# Side-chain changes in a minibinder against an N-acetyltransferase

The starting design is an 80-residue minibinder modelled against a ribosomal-protein-alanine N-acetyltransferase from Nitrososphaerota.

Target sequence: MKIVIRAFRPSDIEDVCRIEKESFKDPWPCYVFTYLHTKNPGSIKVALVNEKLVGYVVFDVEERDGKKVGHILNLAVEQGFRRMGIGRALMEAAISYVKGSGVNEVWLEVRESNTVARKFYLSIGFVEKGRINRYYHDEDAIVMYKEIE

Starting design: EETEEEEEELVEKAFDKVFEIVEKKKKDETNNLVLRRKEDDYRIYLNGELVLETSNKDLANPFFRVLRSFGNIKIEIIDE

Backbone model:
């Protein structure tokens, strides 16, 4: 099985939105992906298996207290394609991209109840650093952090 | 209720307003992003200025999380 990671294209929007709606109980509005791509074309990467789009990662470089940090905004893999290394490949691509911008740390938020995702992030070097009360409306977020060399 | 086209227009206007406000600030200057939630009334403010008002929790909540990535943002969530 060959995983291809590439930049998002506007023609990917239907597949990205389908996966978003299937993956989250509070999915992003579809047109958010289009707007983010327009403002920063490098902020979205997609994963393909046998030319089928099966996942994506959205990320950016932010300024925090005078330094640049990476922020993973969204990550999804189609249900039938999970546990095949696709999420790791997407995260590696995002981290490599932000490292090229002079970033030495990456942050993300994850639902407290999402133990599968939390274990996944721990397995790729993130650590749990904090909590944001009711960040997801119905649930707290766990804040996670990874230092990149 | 809002159609998909009406929601797109709301998001478009909110993004435009957020970019305008952030561009007027220095890069190091903190922007305050506030989400107020009261039953079916959802309001997002940036530096005290209303940028989105909707009854749709499935628009307001995920959009708030997207907006925190634009600039030097400090967030606050207020449940009433």
């Amino acid at each position: 099985m060959k995983i291809v990671i590439r930049a998002f294209r506007p023609s990917d929007i239907e597949d990205v939105c389908r996966i978003e709606k299937e993956s989250f109980k509070d999915p992003w509005p579809c047109y958010v992906f289009t707007y983010l791509h327009t403002k920063n074309p490098g902020s979205i990467k997609v994963a393909l298996v046998n030319e089928k789009l099966v996942g994506y990662v959205v990320f950016d470089v932010e300024e925090r207290d005078g330094k640049k940090v990476g922020h993973i905004l969204n990550l999804a893999v189609e249900q039938g394609f999970r546990r095949m290394g696709i999420g790791r490949a997407l995260m590696e691509a995002a981290i490599s991209y932000v490292k090229g911008s002079g970033v030495n740390e990456v942050w993300l938020e994850v639902r407290e109840s999402n133990t599968v995702a939390r274990k996944f992030y721990l397995s790729i070097g993130f650590v749990e650093k904090g909590r944001i009360n009711r960040y997801y409306h119905d649930e707290d977020a766990i804040v996670m952090y990874k230092e990149i060399e | 209720e809002e159609t998909e086209e009406e929601e797109e227009e709301l998001v478009e206007k909110a993004f435009d307003k957020v970019f305008e406000i952030v561009e007027k600030k220095k890069k190091d200057e903190t922007n305050n992003l506030v989400l107020r939630r009261k039953e079916d009334d959802y309001r997002i403010y940036l530096n005290g200025e209303l940028v989105l008002e909707t009854s749709n929790k499935d628009l307001a909540n995920p959009f708030f999380r997207v907006l925190r990535s634009f600039g030097n943002i400090k967030i606050e969530i207020i449940d009433e």

The binder's first helix lies along the target helix bearing Tyr31, Tyr35 and Lys39. Its second helix covers target Trp28, Pro29 and Leu36, while binder Arg65 and Arg68 form salt bridges with target Asp26 and Glu109, respectively. The binder's strands meet the target loop running from Arg134 to His137.

All structures and outcomes here are computed predictions, untested by experiment. Each trial mutates the best design so far, called the parent, and is compared with it.

## Trial 1: P62I

Introduced into the parent, P62I is predicted to boost binding. Like the proline it replaces in the second helix, binder Ile62 rests on target Trp28 and Pro29. The partners are unchanged, so the gain may come from a larger hydrophobic side chain fitting these rings better, or from a more regular helix. Ile62 is carried forward.

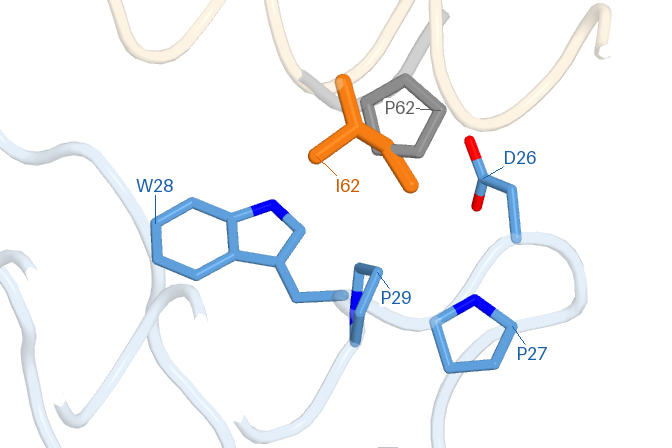
P62I beside target Asp26, Pro27, Trp28 and Pro29, with the old side chain gray, the new one orange and target residues blue. Each close-up shows one of several predicted models, with close polar atoms joined by dashes; the discussion ignores those that don't recur across predictions.

## Trial 2: I62A

The computed effect of I62A on binding is a reduction. Binder Ala62 still touches target Trp28 but no longer reaches Pro29. Alanine suits a helix well, which suggests that this position also needs side-chain bulk. The parent keeps Ile62.

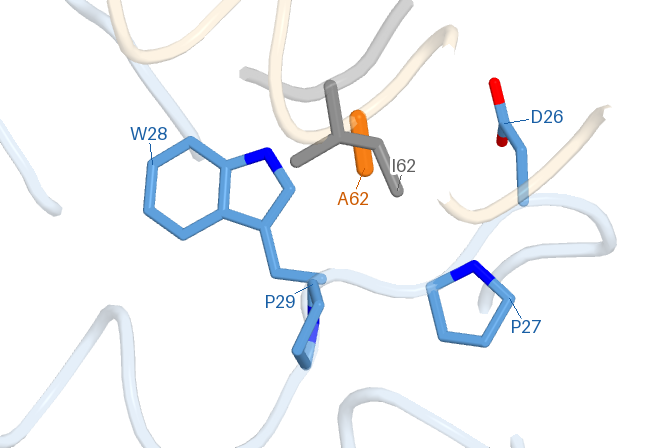
I62A beside target Asp26, Pro27, Trp28 and Pro29.

## Trial 3: E7R/L59V/I62L

Together, E7R/L59V/I62L lower the predicted affinity sharply. In the binder's first helix, Arg7 loses the hydrogen bond that glutamate made to target Tyr31, and in the second, Val59 gives up a marginal contact with that ring. Binder Leu62 preserves the packing against target Trp28 and Pro29. No one mutation can be blamed, and all are discarded.

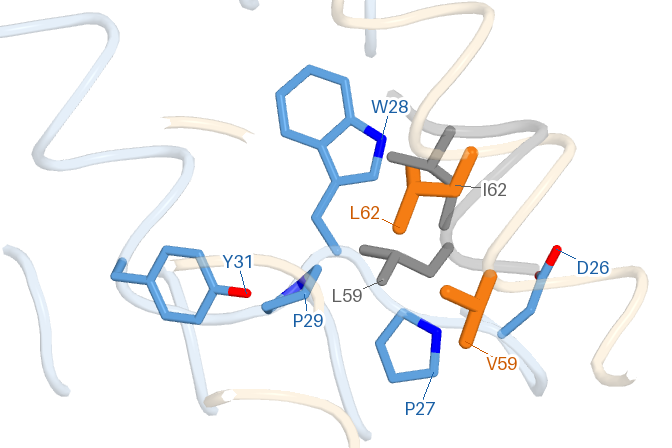
I62L and L59V with target Asp26, Pro27, Trp28, Pro29 and Tyr31.

## Trial 4: E8K/D58Y/D79E

Compared with the parent, E8K/D58Y/D79E is predicted to make a better binder. Binder Lys8 lies against target Tyr31 as glutamate did, and Glu79, on the last strand, preserves the salt bridge to target Arg134. In the second helix, Tyr58 packs against target Asp26, which the former aspartate only grazed. Removing an acid near another acid may help, although the trial does not isolate that effect. All three mutations enter the parent.

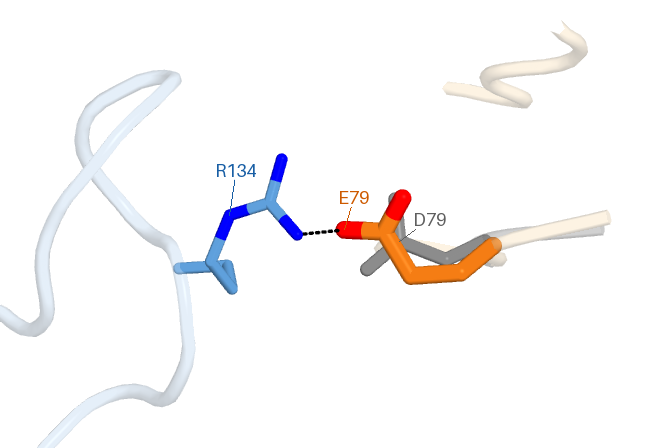
D79E beside target Arg134.

## Trial 5: F15H/R37A/I77T

In the model, F15H/R37A/I77T greatly decreases binding. Binder His15 stays against target Tyr35, adding a hydrogen bond to it and a contact with Lys39. On the binder's strands, Ala37 cannot make arginine's hydrogen bond to the backbone of target Arg134, and Thr77 trades packing on target Tyr135 for a hydrogen bond to the Asn133 backbone. Binder Asp16 also lets go of target Tyr35. The new polar contacts apparently fail to repay these losses, and the parent stands.

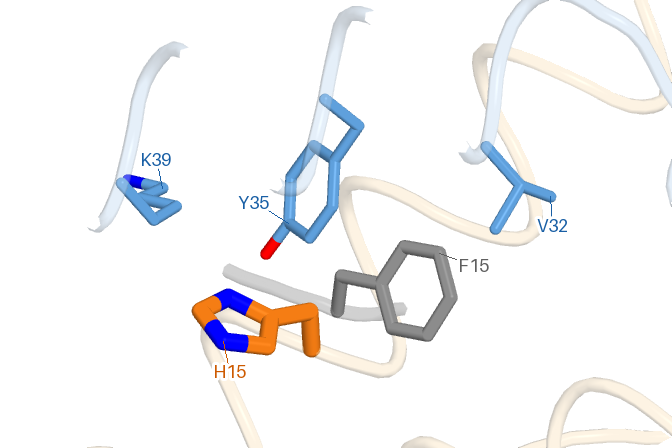
F15H beside target Val32, Tyr35 and Lys39.

## Trial 6: E12R/R65Q

Placed in the parent, E12R/R65Q is expected to impair binding. Binder Arg12 lies against target Tyr35, as glutamate did. In the second helix, Gln65 keeps a contact with target Tyr135 but loses both the Asp26 salt bridge and the packing on Tyr136. Arginine offers charge and reach that glutamine lacks, making position 65 the likelier cause. Neither mutation is kept.

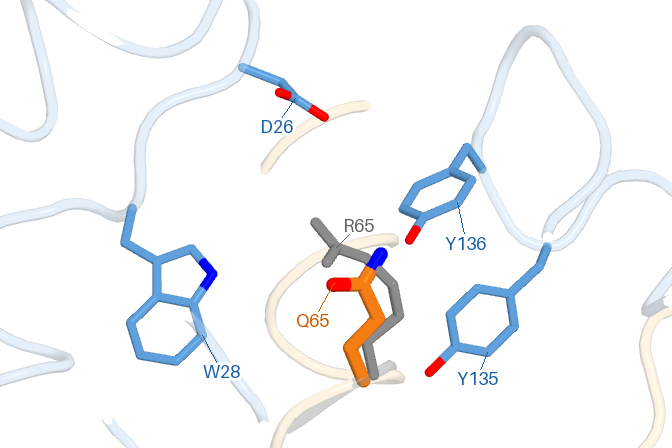
R65Q among target Asp26, Trp28, Tyr135 and Tyr136.

## Trial 7: K8R/R65D/E79Q

The predicted effect of K8R/R65D/E79Q is a large reduction in binding. The complex cannot be modelled with confidence, so the new contacts are unknown. In the parent, binder Lys8 touches target Tyr31, Arg65 pairs with target Asp26, and Glu79 pairs with target Arg134. Removing the charges behind those salt bridges and placing an acid near Asp26 could explain the result. The variant is dropped.

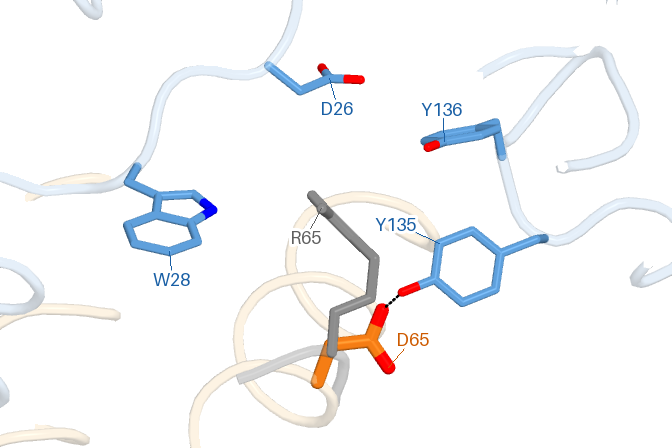
R65D with target Asp26, Trp28, Tyr135 and Tyr136.

## Trial 8: S69H

On its own, S69H lowers the computed affinity. Binder Ser69, in the second helix, sits against Leu73 on a target strand. Histidine retains that contact, packs on target His71, and hydrogen-bonds to target Glu62 and His71. These added contacts do not explain the loss; crowding or the cost of burying a polar ring may outweigh them. Ser69 stays.

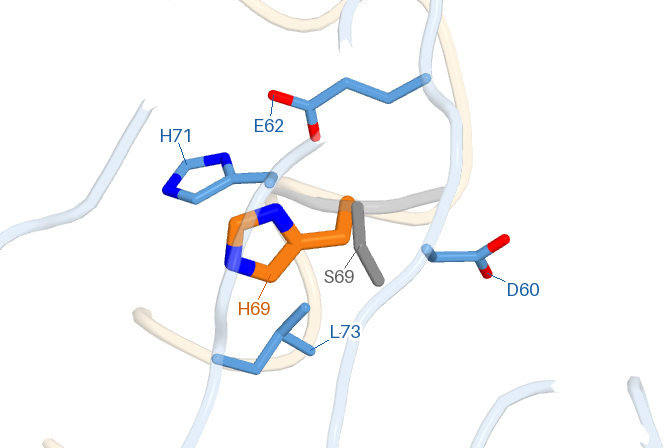
S69H facing target Asp60, Glu62, His71 and Leu73.

## Trial 9: F15L/R65Q

Relative to the parent, F15L/R65Q is predicted to give a poorer binder. Binder Leu15 still packs against target Tyr35, though without an aromatic ring. Binder Gln65 again loses target Asp26 and Tyr136. The same loss in trial 6, alongside a different mutation, strengthens the case for Arg65 without isolating it. The parent is retained.

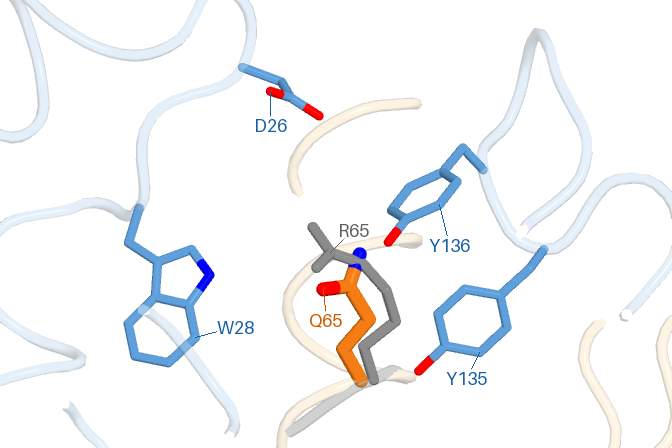
R65Q beside target Asp26, Trp28, Tyr135 and Tyr136.

## Trial 10: F15W

According to the model, F15W leaves binding about the same. The larger ring of binder Trp15 keeps target Tyr35 and also reaches Lys39, but neighbouring binder Asp16 loses its hydrogen bonds and packing with Tyr35. These changes may cancel. Phe15 remains.

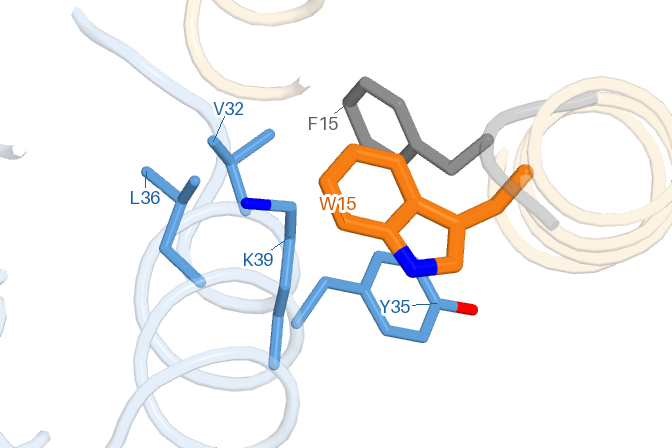
F15W beside target Val32, Tyr35, Leu36 and Lys39.

## Trial 11: I73M

Added to the parent, I73M is not expected to alter binding appreciably. Binder Ile73, on the last strand, only brushes target Glu63, and methionine makes no consistent contact with the target. The position appears peripheral, and Ile73 is kept.

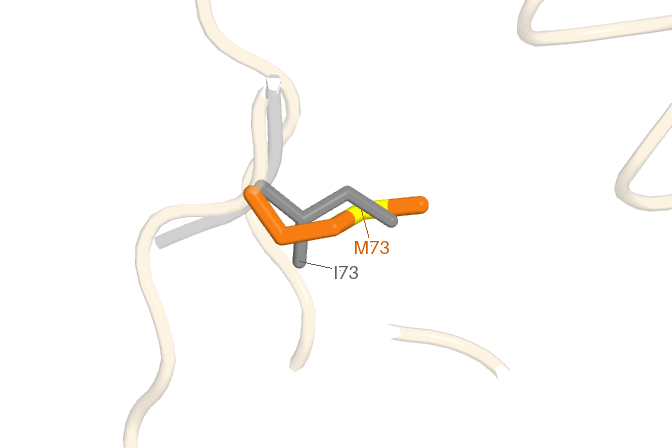
I73M, with no target residue close enough to be drawn.

## Trial 12: I62G

The modelled effect of I62G on binding is a steep reduction. Binder Gly62 loses target Pro29 and scarcely meets Trp28 or Asp26. The first helix is disturbed too, with binder Glu7 and Val11 losing contacts to target Tyr31. The decline from isoleucine through alanine to glycine suggests a need for hydrophobic bulk, and glycine may also loosen the helix. Ile62 stays.

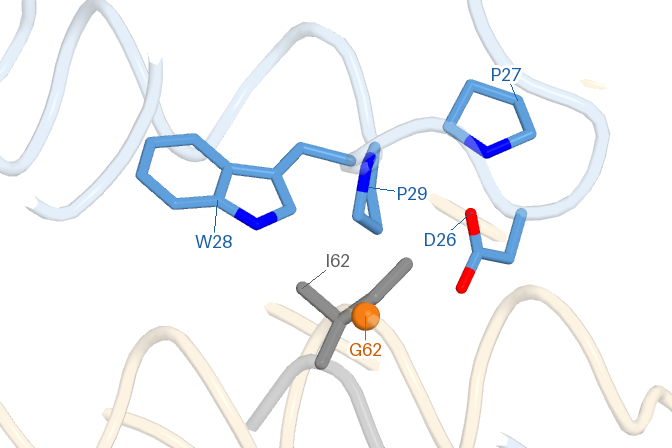
I62G beside target Asp26, Pro27, Trp28 and Pro29.

## Trial 13: E12K/D16E/R68H

In combination, E12K/D16E/R68H lower the predicted affinity. Binder Lys12 makes no lasting target contact here, and the longer Glu16 loses aspartate's hydrogen bonds to target Tyr35. Binder His68 keeps its packing and hydrogen bond with target Tyr135 but forfeits the Glu109 salt bridge, probably because histidine is shorter and mostly uncharged. Any of these losses could contribute, and the set is rejected.

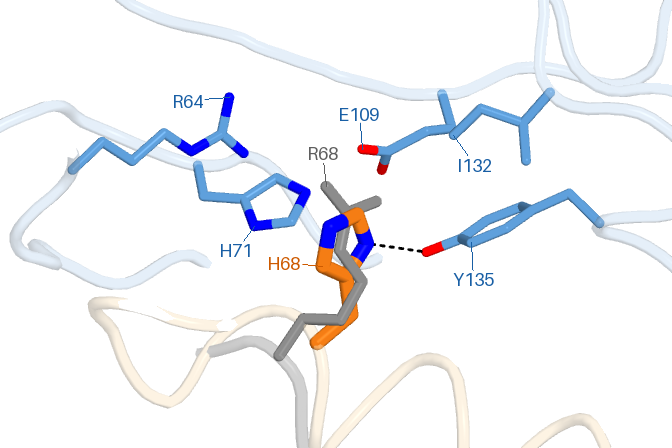
R68H among target Arg64, His71, Glu109, Ile132 and Tyr135.

## Trial 14: V66W

Against the parent, V66W is predicted to give a much poorer binder. Binder Val66, in the second helix, packs against target Trp28 and Leu36, whereas tryptophan retains only Leu36. Binder Asp16 also detaches from target Tyr35. The bulky ring probably overfills this hydrophobic site and shifts the binder. Val66 is retained.

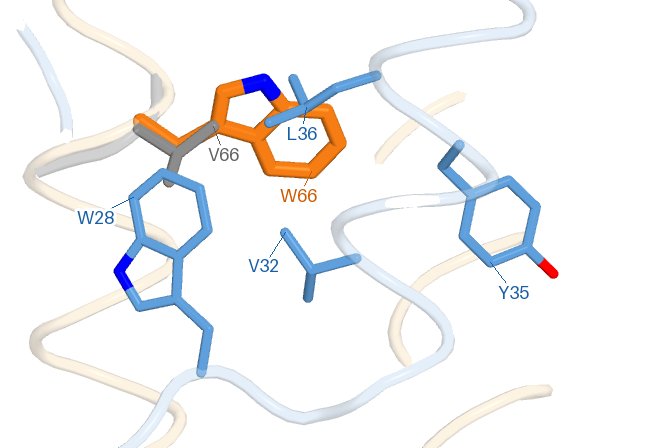
V66W among target Trp28, Val32, Tyr35 and Leu36.

## Trial 15: D16N

In the model, D16N leaves binding essentially unaffected. Binder Asn16 still packs against target Tyr35 and hydrogen-bonds to it, although a backbone hydrogen bond is lost. Asparagine resembles aspartate in size, so the negative charge seems dispensable at this first-helix position. With no clear gain, Asp16 stays.

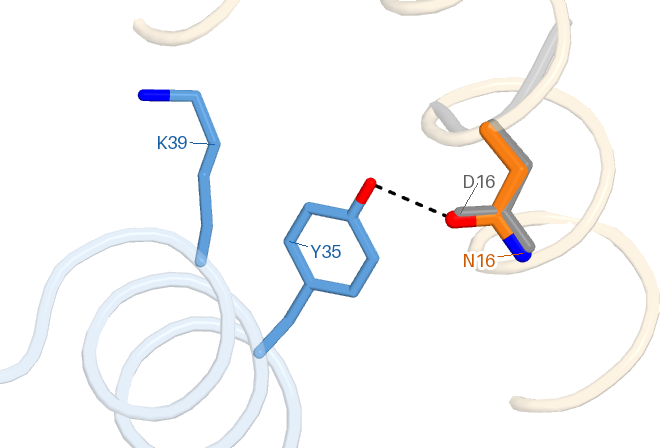
D16N beside target Tyr35 and Lys39.

## Trial 16: E12K

Introduced alone, E12K is predicted to strengthen binding. Binder Lys12 lies against target Tyr35 just as glutamate did, so the contacts offer little explanation. Lysine may suit the aromatic surface better, or relieve repulsion on an acid-rich binder helix. The result suggests that D16E, R68H or both were responsible for the decline in trial 13. Lys12 joins the parent.

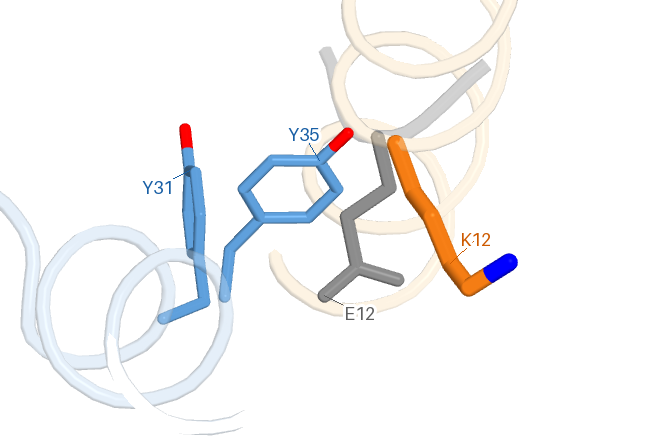
E12K beside target Tyr31 and Tyr35.

## Trial 17: Y58D/R68Y/S69G

The computed effect of Y58D/R68Y/S69G is a large reduction in binding. All three mutations lie in the binder's second helix. Asp58 loses the packing on target Asp26, and Gly69 only skims target Leu73 and its neighbours. Binder Tyr68 packs against target His71, Glu109 and Tyr135, but lacks arginine's salt bridge to Glu109 and hydrogen bond to Tyr135. Their separate costs are unknown, and the parent stands.

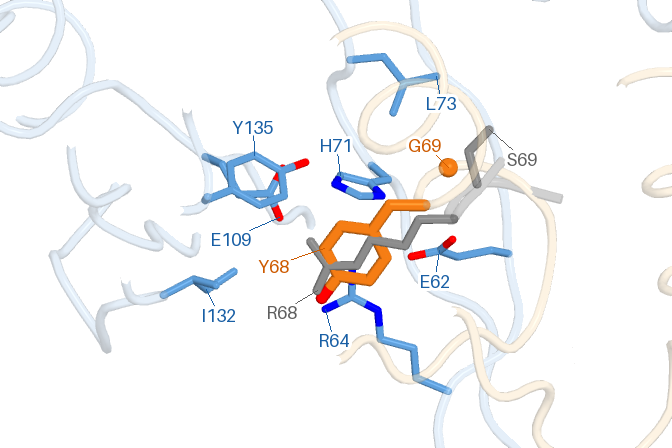
R68Y and S69G with target Glu62, Arg64, His71, Leu73, Glu109, Ile132 and Tyr135.

## Trial 18: E2L/E7V

Together, E2L/E7V raise the predicted affinity. Binder position 2, in a loop, has no persistent target contact before or after. Binder Val7 exchanges glutamate's contacts with target Tyr31, including a hydrogen bond, for packing on Pro29. Further along the helix, Val11 gains target Val32 and Tyr35, while Lys12 shifts from Tyr35 to Tyr31. Better hydrophobic seating of this helix is a plausible cause, though neither mutation is isolated. Both are kept.

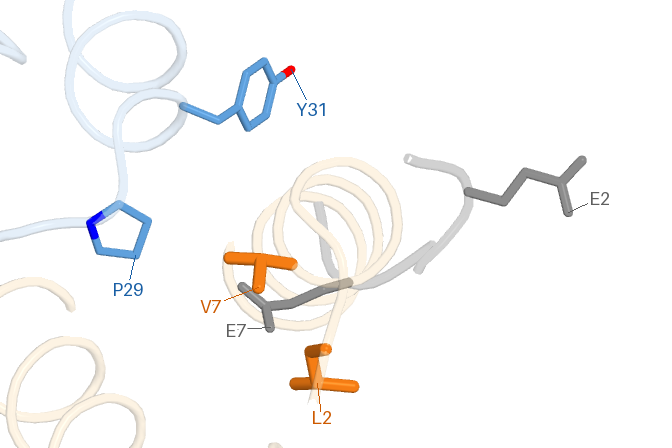
E7V and E2L with target Pro29 and Tyr31.

## The final design

The best design overall carries E2L/E7V/E8K/E12K/D58Y/P62I/D79E. It is predicted to bind far better than the starting design, and its interface is modelled with confidence.

Final design: ELTEEEVKELVKKAFDKVFEIVEKKKKDETNNLVLRRKEDDYRIYLNGELVLETSNKYLANIFFRVLRSFGNIKIEIIEE

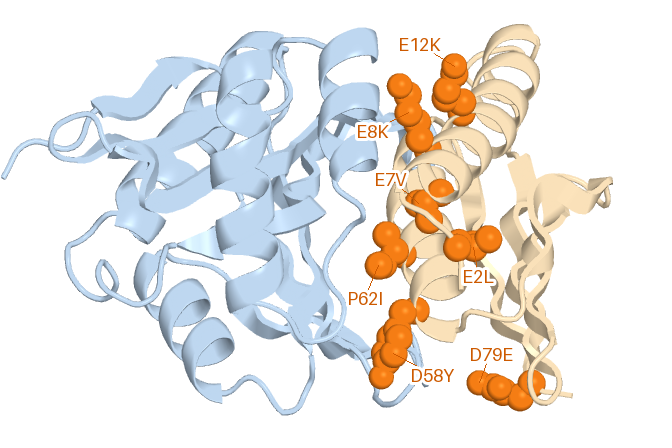
The final complex, with the target pale blue, the binder pale orange and side chains that differ from the start as orange spheres.

## What the target wants from a binder

The predictions favor well-fitted hydrophobic side chains over target Trp28, Pro29, Val32 and Leu36. Isoleucine is the best-supported choice at binder position 62, where alanine and glycine seem too small. Valine suits position 66, where tryptophan seems too large. Nearby, serine is preferred to histidine at position 69.

Along target Tyr31 and Tyr35, the models favor lysine over glutamate at binder position 12. They accept phenylalanine or tryptophan at 15, and aspartate or asparagine at 16. Val7 and Lys8 belong to improved designs, as does Tyr58 beside target Asp26, but each arrived with other mutations.

Around this core, the predictions favor keeping the charge pairs: binder Arg65 with target Asp26, Arg68 with target Glu109, and an acid at 79 with target Arg134. Binder Arg37 and Ile77 also appear worth keeping against the target's Arg134–His137 loop. This evidence comes from combined mutations and is less certain. Overall, the models disfavor shrinking position 62, crowding positions 66 and 69, and giving up the salt bridges, even when new contacts form in exchange.